Mutations in an antibody Fv directed at a tetratricopeptide repeat protein

The starting design is an antibody Fv that sits against helices and loops of a tetratricopeptide repeat protein from Gammaproteobacteria, mainly through its light chain. All structures and binding outcomes described here come from computation, and none is measured.

Target, possibly a single domain of the protein: MSAPHLVVDKQAAEQGDSSAQNELGVRYADGEDVPQNDRIAAIWLRKAAEQGNPSAHLNLGGVYERGQGVPQDYKLAYVWYSIATANGTIFGKTSQDNVAKKLTPAELAAAQTLAAQYFEKYQPKQ

Starting design: VH: EVKLLESGGGLVKPGGSLKLSCTASGITVSDYLMSWVRQIPEKRLEWVASIYSDGSTHYPDSVAGRFTISRDNVRNILYLQMSSLRSEDTALYYCARIEPLTYWGQGTLVTVSS VL: DIVMTQAAFSNPVTLGTSASISCRSTKSLSGFQENRGLYWYLQKPGQSPQLLIYQGSKRASGVPNRFSSSGSGTDFTLRISRVEAEDVGVYYCAQGTLWPITFGGGTKLEIK

The two are predicted to dock like this:
Amino acid sequence: MSAPHLVVDKQAAEQGDSSAQNELGVRYADGEDVPQNDRIAAIWLRKAAEQGNPSAHLNLGGVYERGQGVPQDYKLAYVWYSIATANGTIFGKTSQDNVAKKLTPAELAAAQTLAAQYFEKYQPKQ
Amino acid sequence: EVKLLESGGGLVKPGGSLKLSCTASGITVSDYLMSWVRQIPEKRLEWVASIYSDGSTHYPDSVAGRFTISRDNVRNILYLQMSSLRSEDTALYYCARIEPLTYWGQGTLVTVSS
Amino acid sequence: DIVMTQAAFSNPVTLGTSASISCRSTKSLSGFQENRGLYWYLQKPGQSPQLLIYQGSKRASGVPNRFSSSGSGTDFTLRISRVEAEDVGVYYCAQGTLWPITFGGGTKLEIK
């Protein structure tokens, strides 16, 4: 059976609800009630992340770490994970530390600078 | 196998202090997010402190400023220093590793009573 | 804070039949794989809690496959097929997505 909440989530996501956007992105990444599609997942997760959704910051970090629907990029994974950590996600810190080990000191410093910029830019709208 | 054994509970008056210990075997406490969780018998579980492997800590507002989580990495012991204790802090206190898999100790009872 | 809500009691069940325990969160817990912050614990009488389900749907080591978790967003269900006498206890859902970690109030499973 198609899930009734998927229909509601898609409508809300298209109307700009960041929680619905994050939910829809996760469903496409997993193929739950929709055919799995990493590219569509990344698009919805980015929309939610750009609205300051902390779960989407965490999820988008995972997308970049694994290269799912986007080219793999440990620097951007670090950036989104560090924003997720700063905004209160519990799992973001472990993931942030893990990807940091894959960066050179210069790459890490650049990622930290970019994370500070993105943190200010992508906070939840009031 | 992972074993977590709490100690240091007891009776204390309001305003008092108490330090709980958790002796761990089967895991290294500094490698994981370690936590303290309390439970009033037959009531809700409430998280009260966590420490990440890098030493950073988190507390809920209900205990912030009064409780301090720490560890002794050589002895593999997790601590909870409690101060300015209140009657609502009366609970069974569990030591726990939360992620990736959760392990719980047996708990140590703290009673705050005038 | 994310509030986790459970009914205090399940409907009593006959041994060998199925039971369902519901949990609702005030905020979506959707996460990609390891980022799913939903947990289920069982506390048997006189014991500390034990992990049943982590990361939304993964069974902890040694947990029989008759335990399963389903749901997404804000509504979650722990299903126990072929309930056995040792399943008696209080079942807690919890979230580990956002600080602070929060638990449901627990649901007591009763056998008819």

Numbering is sequential along each chain and follows no antibody scheme. Binder residues are marked VH or VL, and unmarked residues belong to the target.

CDR-L1 lies across the target's helices. VL Ser30 hydrogen bonds to Glu23, VL Phe32 and VL Asn35 hydrogen bond to Asn59, and salt bridges join VL Glu34 to Arg66 and VL Arg36 to Asp30. CDR-L3 runs along the loop from Gly88 to Ile90, pairing backbone with backbone through VL Thr97 and VL Trp99. From the heavy chain, VH Tyr52 and VH Asp54 meet Lys93, while VH Glu99 rests against Phe91. Each round is compared with the parent sequence, meaning the best design up to that point.

The first round changes VL phenylalanine 32 to leucine, which is predicted to be favorable for binding. In CDR-L1, the phenylalanine lies against Ala29, Asn59, Arg66 and Gln68. Leucine keeps the backbone hydrogen bond and the packing with Asn59 but exchanges the other partners for Val26, while VL Ser30 stops packing against Glu23. A branched aliphatic side chain may fit well beside the nonpolar valine. The mutation enters the parent sequence.

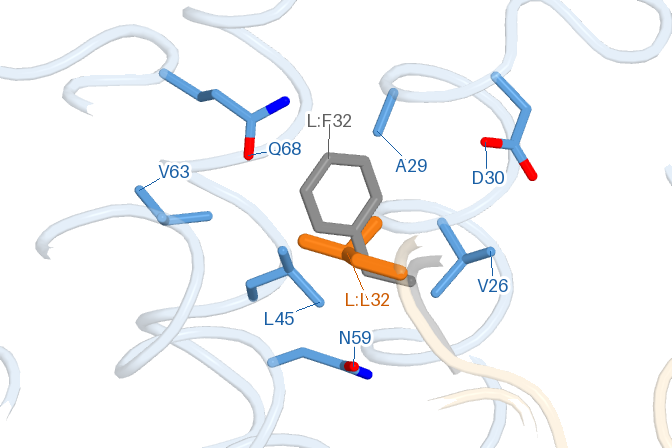
VL phenylalanine 32 to leucine near Val26, Ala29, Asn59 and Gln68, with the old side chain in gray, the new one in orange and target residues in blue. In every panel, a dashed line is a polar contact in that particular model; some don't hold up in repeat predictions, and the text doesn't count them.

If the binder is given VL tryptophan 99 to isoleucine, it will likely bind the target far worse. Both residues at this CDR-L3 position form a backbone hydrogen bond with Gly88 and lie against Gly88 and Ile90, so the contacts do not explain the size of the loss. The broad indole ring may cover the target loop or support CDR-L3 in a way that isoleucine cannot. Tryptophan is retained.

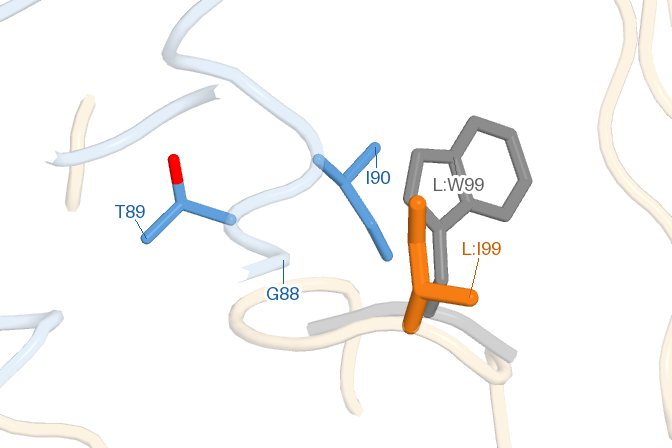
VL tryptophan 99 to isoleucine beside Gly88, Thr89 and Ile90.

The next round tests VH tyrosine 52 to threonine, and predicted affinity worsens. The tyrosine reaches from CDR-H2 to hydrogen bond with the Ile90 backbone and lean on Lys93. Threonine holds no lasting contact with the target, although VH Asp54 now packs against Lys93. The shorter side chain probably cannot span the gap, and the parent sequence is unchanged.

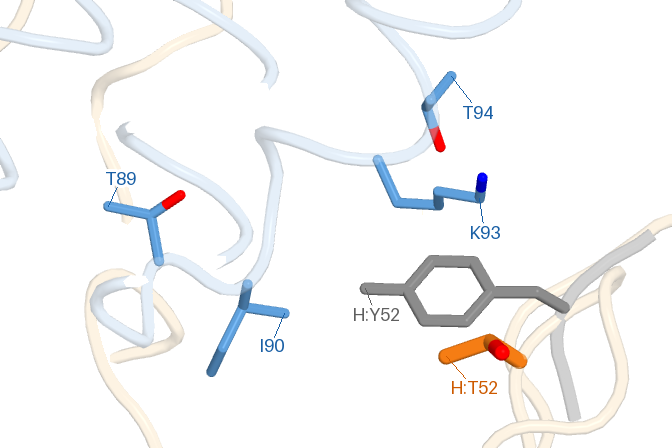
VH tyrosine 52 to threonine near Ile90, Lys93 and Thr94.

In silico, VL glycine 96 to leucine should raise affinity for the target. With no side chain, this CDR-L3 glycine only grazes Ile90 and Phe91. Leucine packs against the Phe91 ring, and VH Asp54 gains packing with Lys93. The likely benefit is that nonpolar bulk fills space beside a hydrophobic part of the target. The mutation is carried forward.

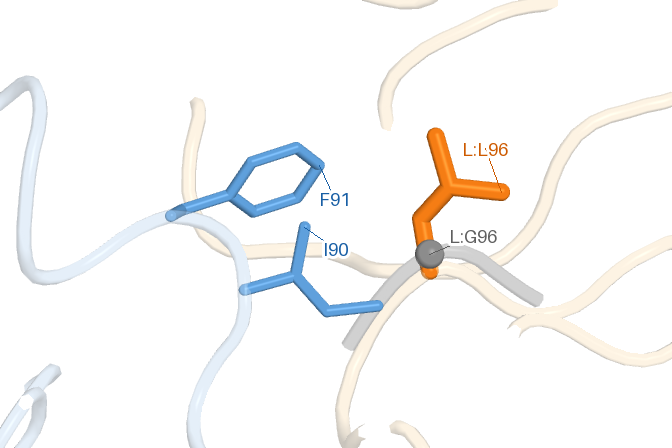
VL glycine 96 to leucine beside Ile90 and Phe91.

In simulations of the complex, a variant combining VH serine 56 to glycine with VL glycine 31 to glutamate binds about as favorably as the parent sequence. VH position 56, in CDR-H2, loses its faint contact with Lys93. VL position 31, in CDR-L1, goes from brushing Val26 and Asn59 to hydrogen bonding with Ser55. Elsewhere, VL Ser30 gains a backbone hydrogen bond to Asn59, VL Asn35 packs on Phe91 and VL Leu98 on Gly88, while VH Asp54 loses its packing with Lys93. These shifts may offset one another, and neither mutation is kept.

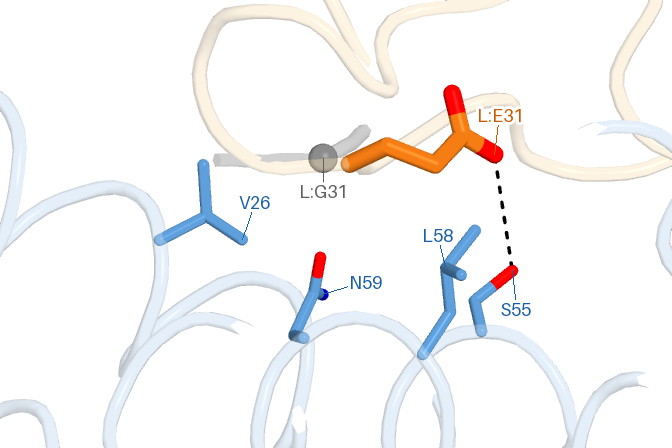
VL glycine 31 to glutamate near Val26, Ser55, Leu58 and Asn59.

Pairing VL leucine 32 to glutamine with VL glycine 37 to aspartate is predicted to be unfavorable for binding. In the parent sequence, the leucine touches Val26, Leu45 and Asn59 and makes its backbone hydrogen bond to Asn59. Glutamine gives these up for packing on Ala29 and a hydrogen bond to Arg66. The aspartate, also in CDR-L1, presses against Phe91 where glycine scarcely reached. VL Ser28 loses a hydrogen bond to Glu23, and VH Glu99 gains packing with Thr94. Either the lost nonpolar contact or a charge placed against an aromatic ring could be responsible. Both mutations are discarded.

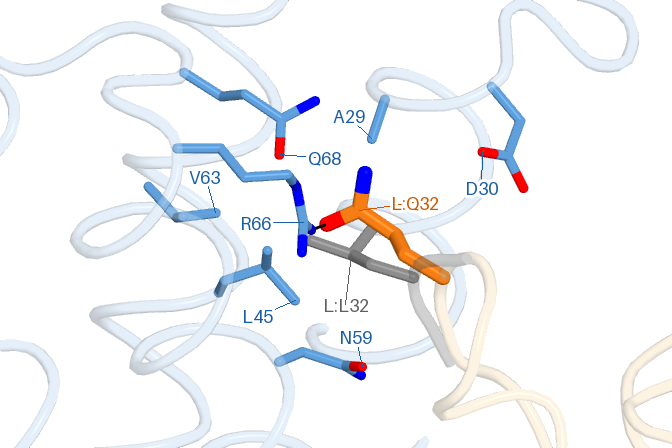
VL leucine 32 to glutamine among Ala29, Leu45, Asn59 and Arg66.

Given VL glutamate 34 to serine, the binder will likely bind the target no differently. The CDR-L1 glutamate forms a salt bridge with Arg66 but also sits near the like charge of Glu65. Serine has neither interaction and only skims Phe91. Attraction and repulsion may roughly cancel here, and the parent sequence keeps glutamate.

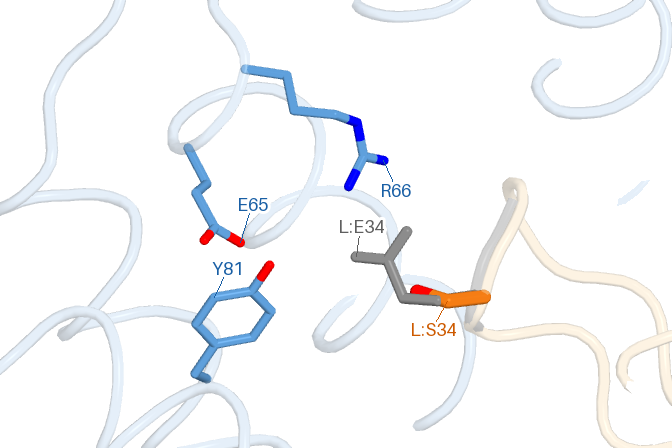
VL glutamate 34 to serine near Glu65, Arg66 and Tyr81.

The following round combines VL asparagine 35 to phenylalanine with VL threonine 97 to leucine, and predicted affinity improves. In CDR-L1, the asparagine packs only against Leu58, whereas phenylalanine lies against Leu58, Tyr81 and Phe91. In CDR-L3, position 97 keeps its backbone hydrogen bond with Ile90 and gains no new partner. An aromatic ring suits such a cluster of nonpolar and aromatic side chains, which offers a plausible explanation, but neither mutation is tested alone and the credit cannot be divided. Both join the parent sequence.

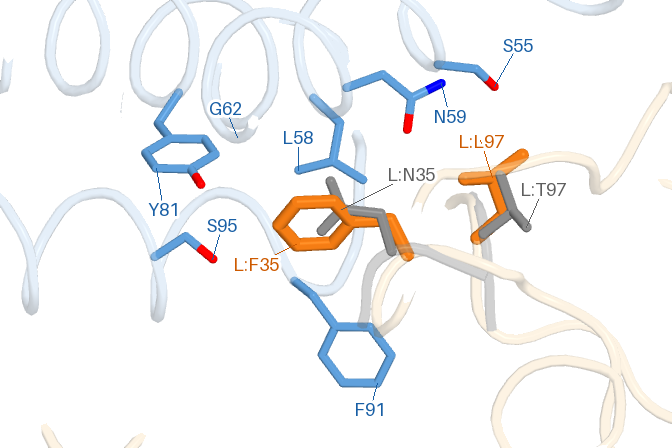
VL asparagine 35 to phenylalanine and VL threonine 97 to leucine, with Leu58, Asn59, Tyr81 and Phe91 among the target residues shown.

In silico, VL leucine 32 to tyrosine should not appreciably alter affinity. Tyrosine leaves Val26, keeps both kinds of contact with Asn59, spreads over Ala29, Gly62, Val63 and Arg66, and hydrogen bonds to Gln68. Neighboring VL Gln33 also comes to rest on Arg66. The wider footprint brings no predicted gain, perhaps because it only compensates for leaving Val26. Since tyrosine matches leucine, the earlier result with phenylalanine does not amount to a rule against rings here. Leucine stays.

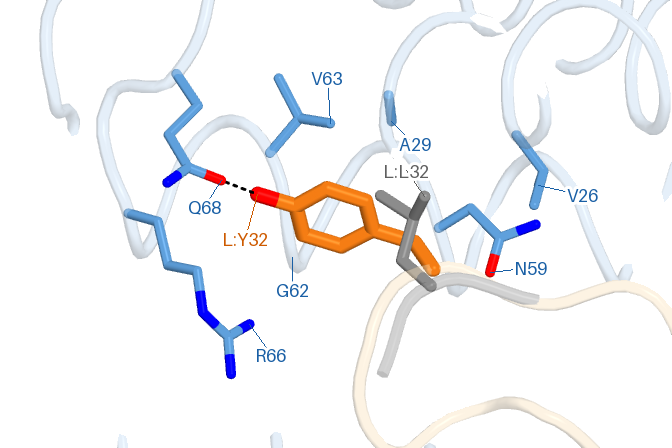
VL leucine 32 to tyrosine among Val26, Asn59, Val63, Arg66 and Gln68.

In the modelled complex, the VL serine 30 to leucine variant binds about as favorably as the parent sequence. The CDR-L1 serine hydrogen bonds to Glu23 and touches Val26. Leucine replaces that bond with packing on Glu23, still touches Val26, and adds a backbone hydrogen bond to Ser55. The polar and nonpolar arrangements appear to be of similar value, and serine is retained.

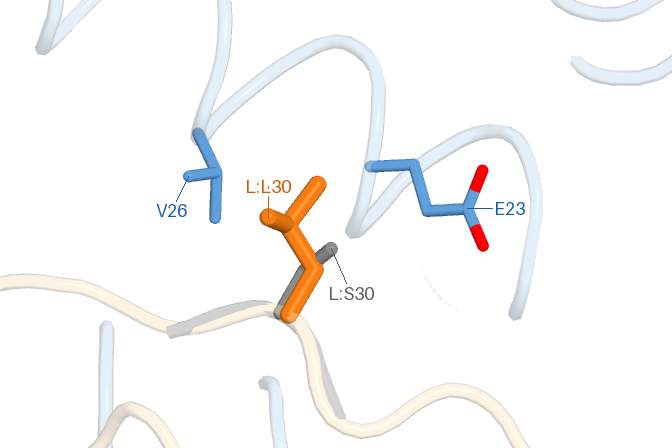
VL serine 30 to leucine beside Glu23 and Val26.

Changing VL arginine 36 to methionine is predicted to be neutral for binding. The arginine, in CDR-L1, forms a salt bridge with Asp30, while methionine makes no persistent target contact. The bridge evidently adds little in the model, possibly because water competes well for both charges. The mutation is not adopted.

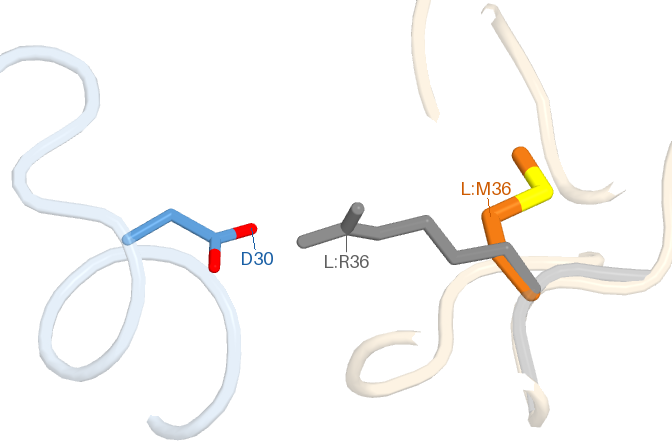
VL arginine 36 to methionine near Asp30.

If the binder receives both VH serine 56 to aspartate and VL leucine 96 to isoleucine, it will likely bind much as before. Where the serine hardly meets Lys93, aspartate packs against it and forms a salt bridge. Isoleucine preserves the leucine's contact with Phe91 and adds Ile90. Lys93 already pairs with VH Asp54, so another carboxylate may offer little, and the two aliphatic residues may fill the space similarly. The parent sequence is unchanged.

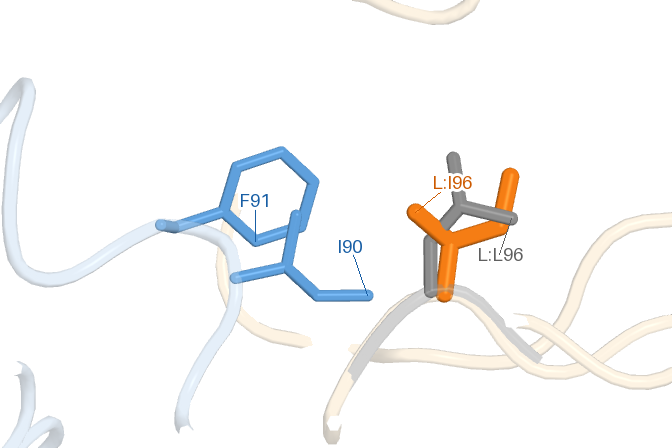
VL leucine 96 to isoleucine beside Ile90 and Phe91.

With VH tyrosine 52 to histidine and VL tyrosine 39 to phenylalanine together, predicted affinity is maintained. Histidine loses the hydrogen bond to the Ile90 backbone but still lies against Lys93. In CDR-L1, phenylalanine packs on Phe91, which the tyrosine only lightly touches in the parent sequence. Set beside the threonine result, this suggests that a ring reaching Lys93 matters more than the hydrogen bond, although the VL mutation could be masking a loss. Neither is carried forward.

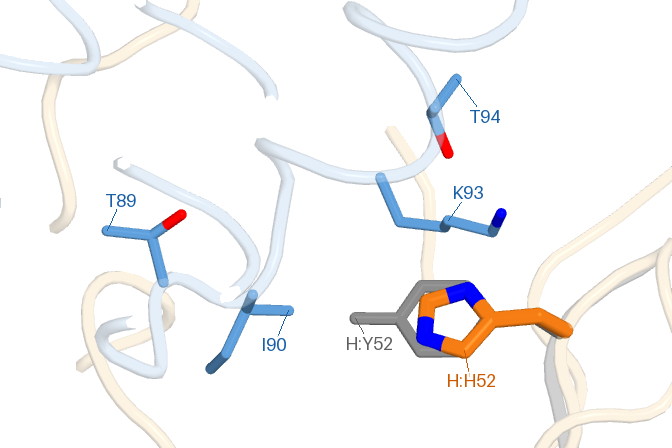
VH tyrosine 52 to histidine near Ile90, Lys93 and Thr94.

In silico, VH leucine 33 to arginine should leave affinity about the same. The CDR-H1 leucine makes only glancing contact with Ile90 and Phe91, and arginine does likewise while also brushing Thr94. The position seems too peripheral for either side chain to engage the target, and leucine remains.

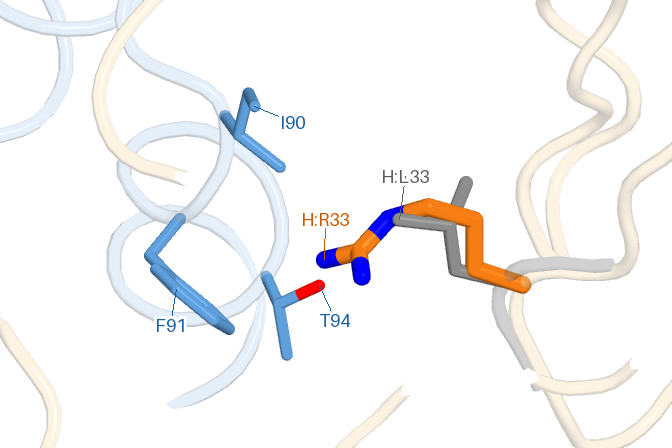
VH leucine 33 to arginine near Ile90, Phe91 and Thr94.

The best design overall carries VL phenylalanine 32 to leucine, VL asparagine 35 to phenylalanine, VL glycine 96 to leucine and VL threonine 97 to leucine, with VH unchanged. It is predicted to bind far better than the starting design, and its interface is modelled with confidence.

Final design: VH: EVKLLESGGGLVKPGGSLKLSCTASGITVSDYLMSWVRQIPEKRLEWVASIYSDGSTHYPDSVAGRFTISRDNVRNILYLQMSSLRSEDTALYYCARIEPLTYWGQGTLVTVSS VL: DIVMTQAAFSNPVTLGTSASISCRSTKSLSGLQEFRGLYWYLQKPGQSPQLLIYQGSKRASGVPNRFSSSGSGTDFTLRISRVEAEDVGVYYCAQLLLWPITFGGGTKLEIK

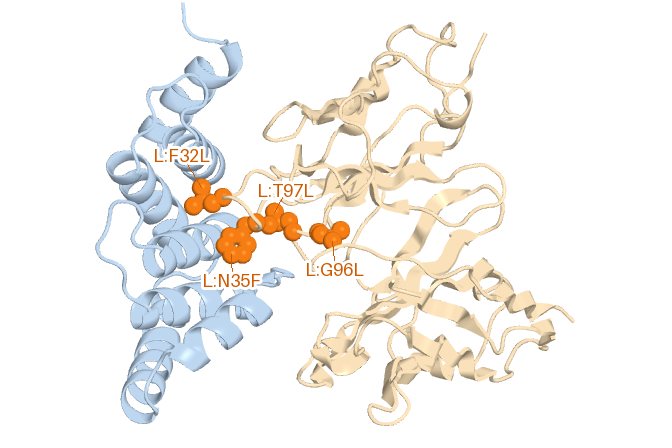
The whole final complex, with the target in pale blue, the binder in pale orange and the side chains that differ from the start as orange spheres.

Against this target, the predictions favor nonpolar coverage of Phe91 and its neighbors. That means a branched aliphatic side chain at VL 96 and phenylalanine at VL 35 against Leu58, Tyr81 and Phe91, the latter supported only in combination with leucine at VL 97. They favor tryptophan at VL 99 over Gly88 and Ile90, with CDR-L3 keeping its backbone pairing to that loop, and a ring at VH 52 long enough to reach Lys93. At VL 32, leucine or tyrosine serves, each keeping the backbone hydrogen bond to Asn59.

Charge pairing appears to matter less, since removing the salt bridge to Arg66 or Asp30, or adding one to Lys93 alongside a second mutation, leaves predicted affinity about the same. The changes the predictions disfavor are isoleucine in place of VL Trp99 above all, a short side chain such as threonine at VH 52, and the polar combination of glutamine at VL 32 with aspartate at VL 37.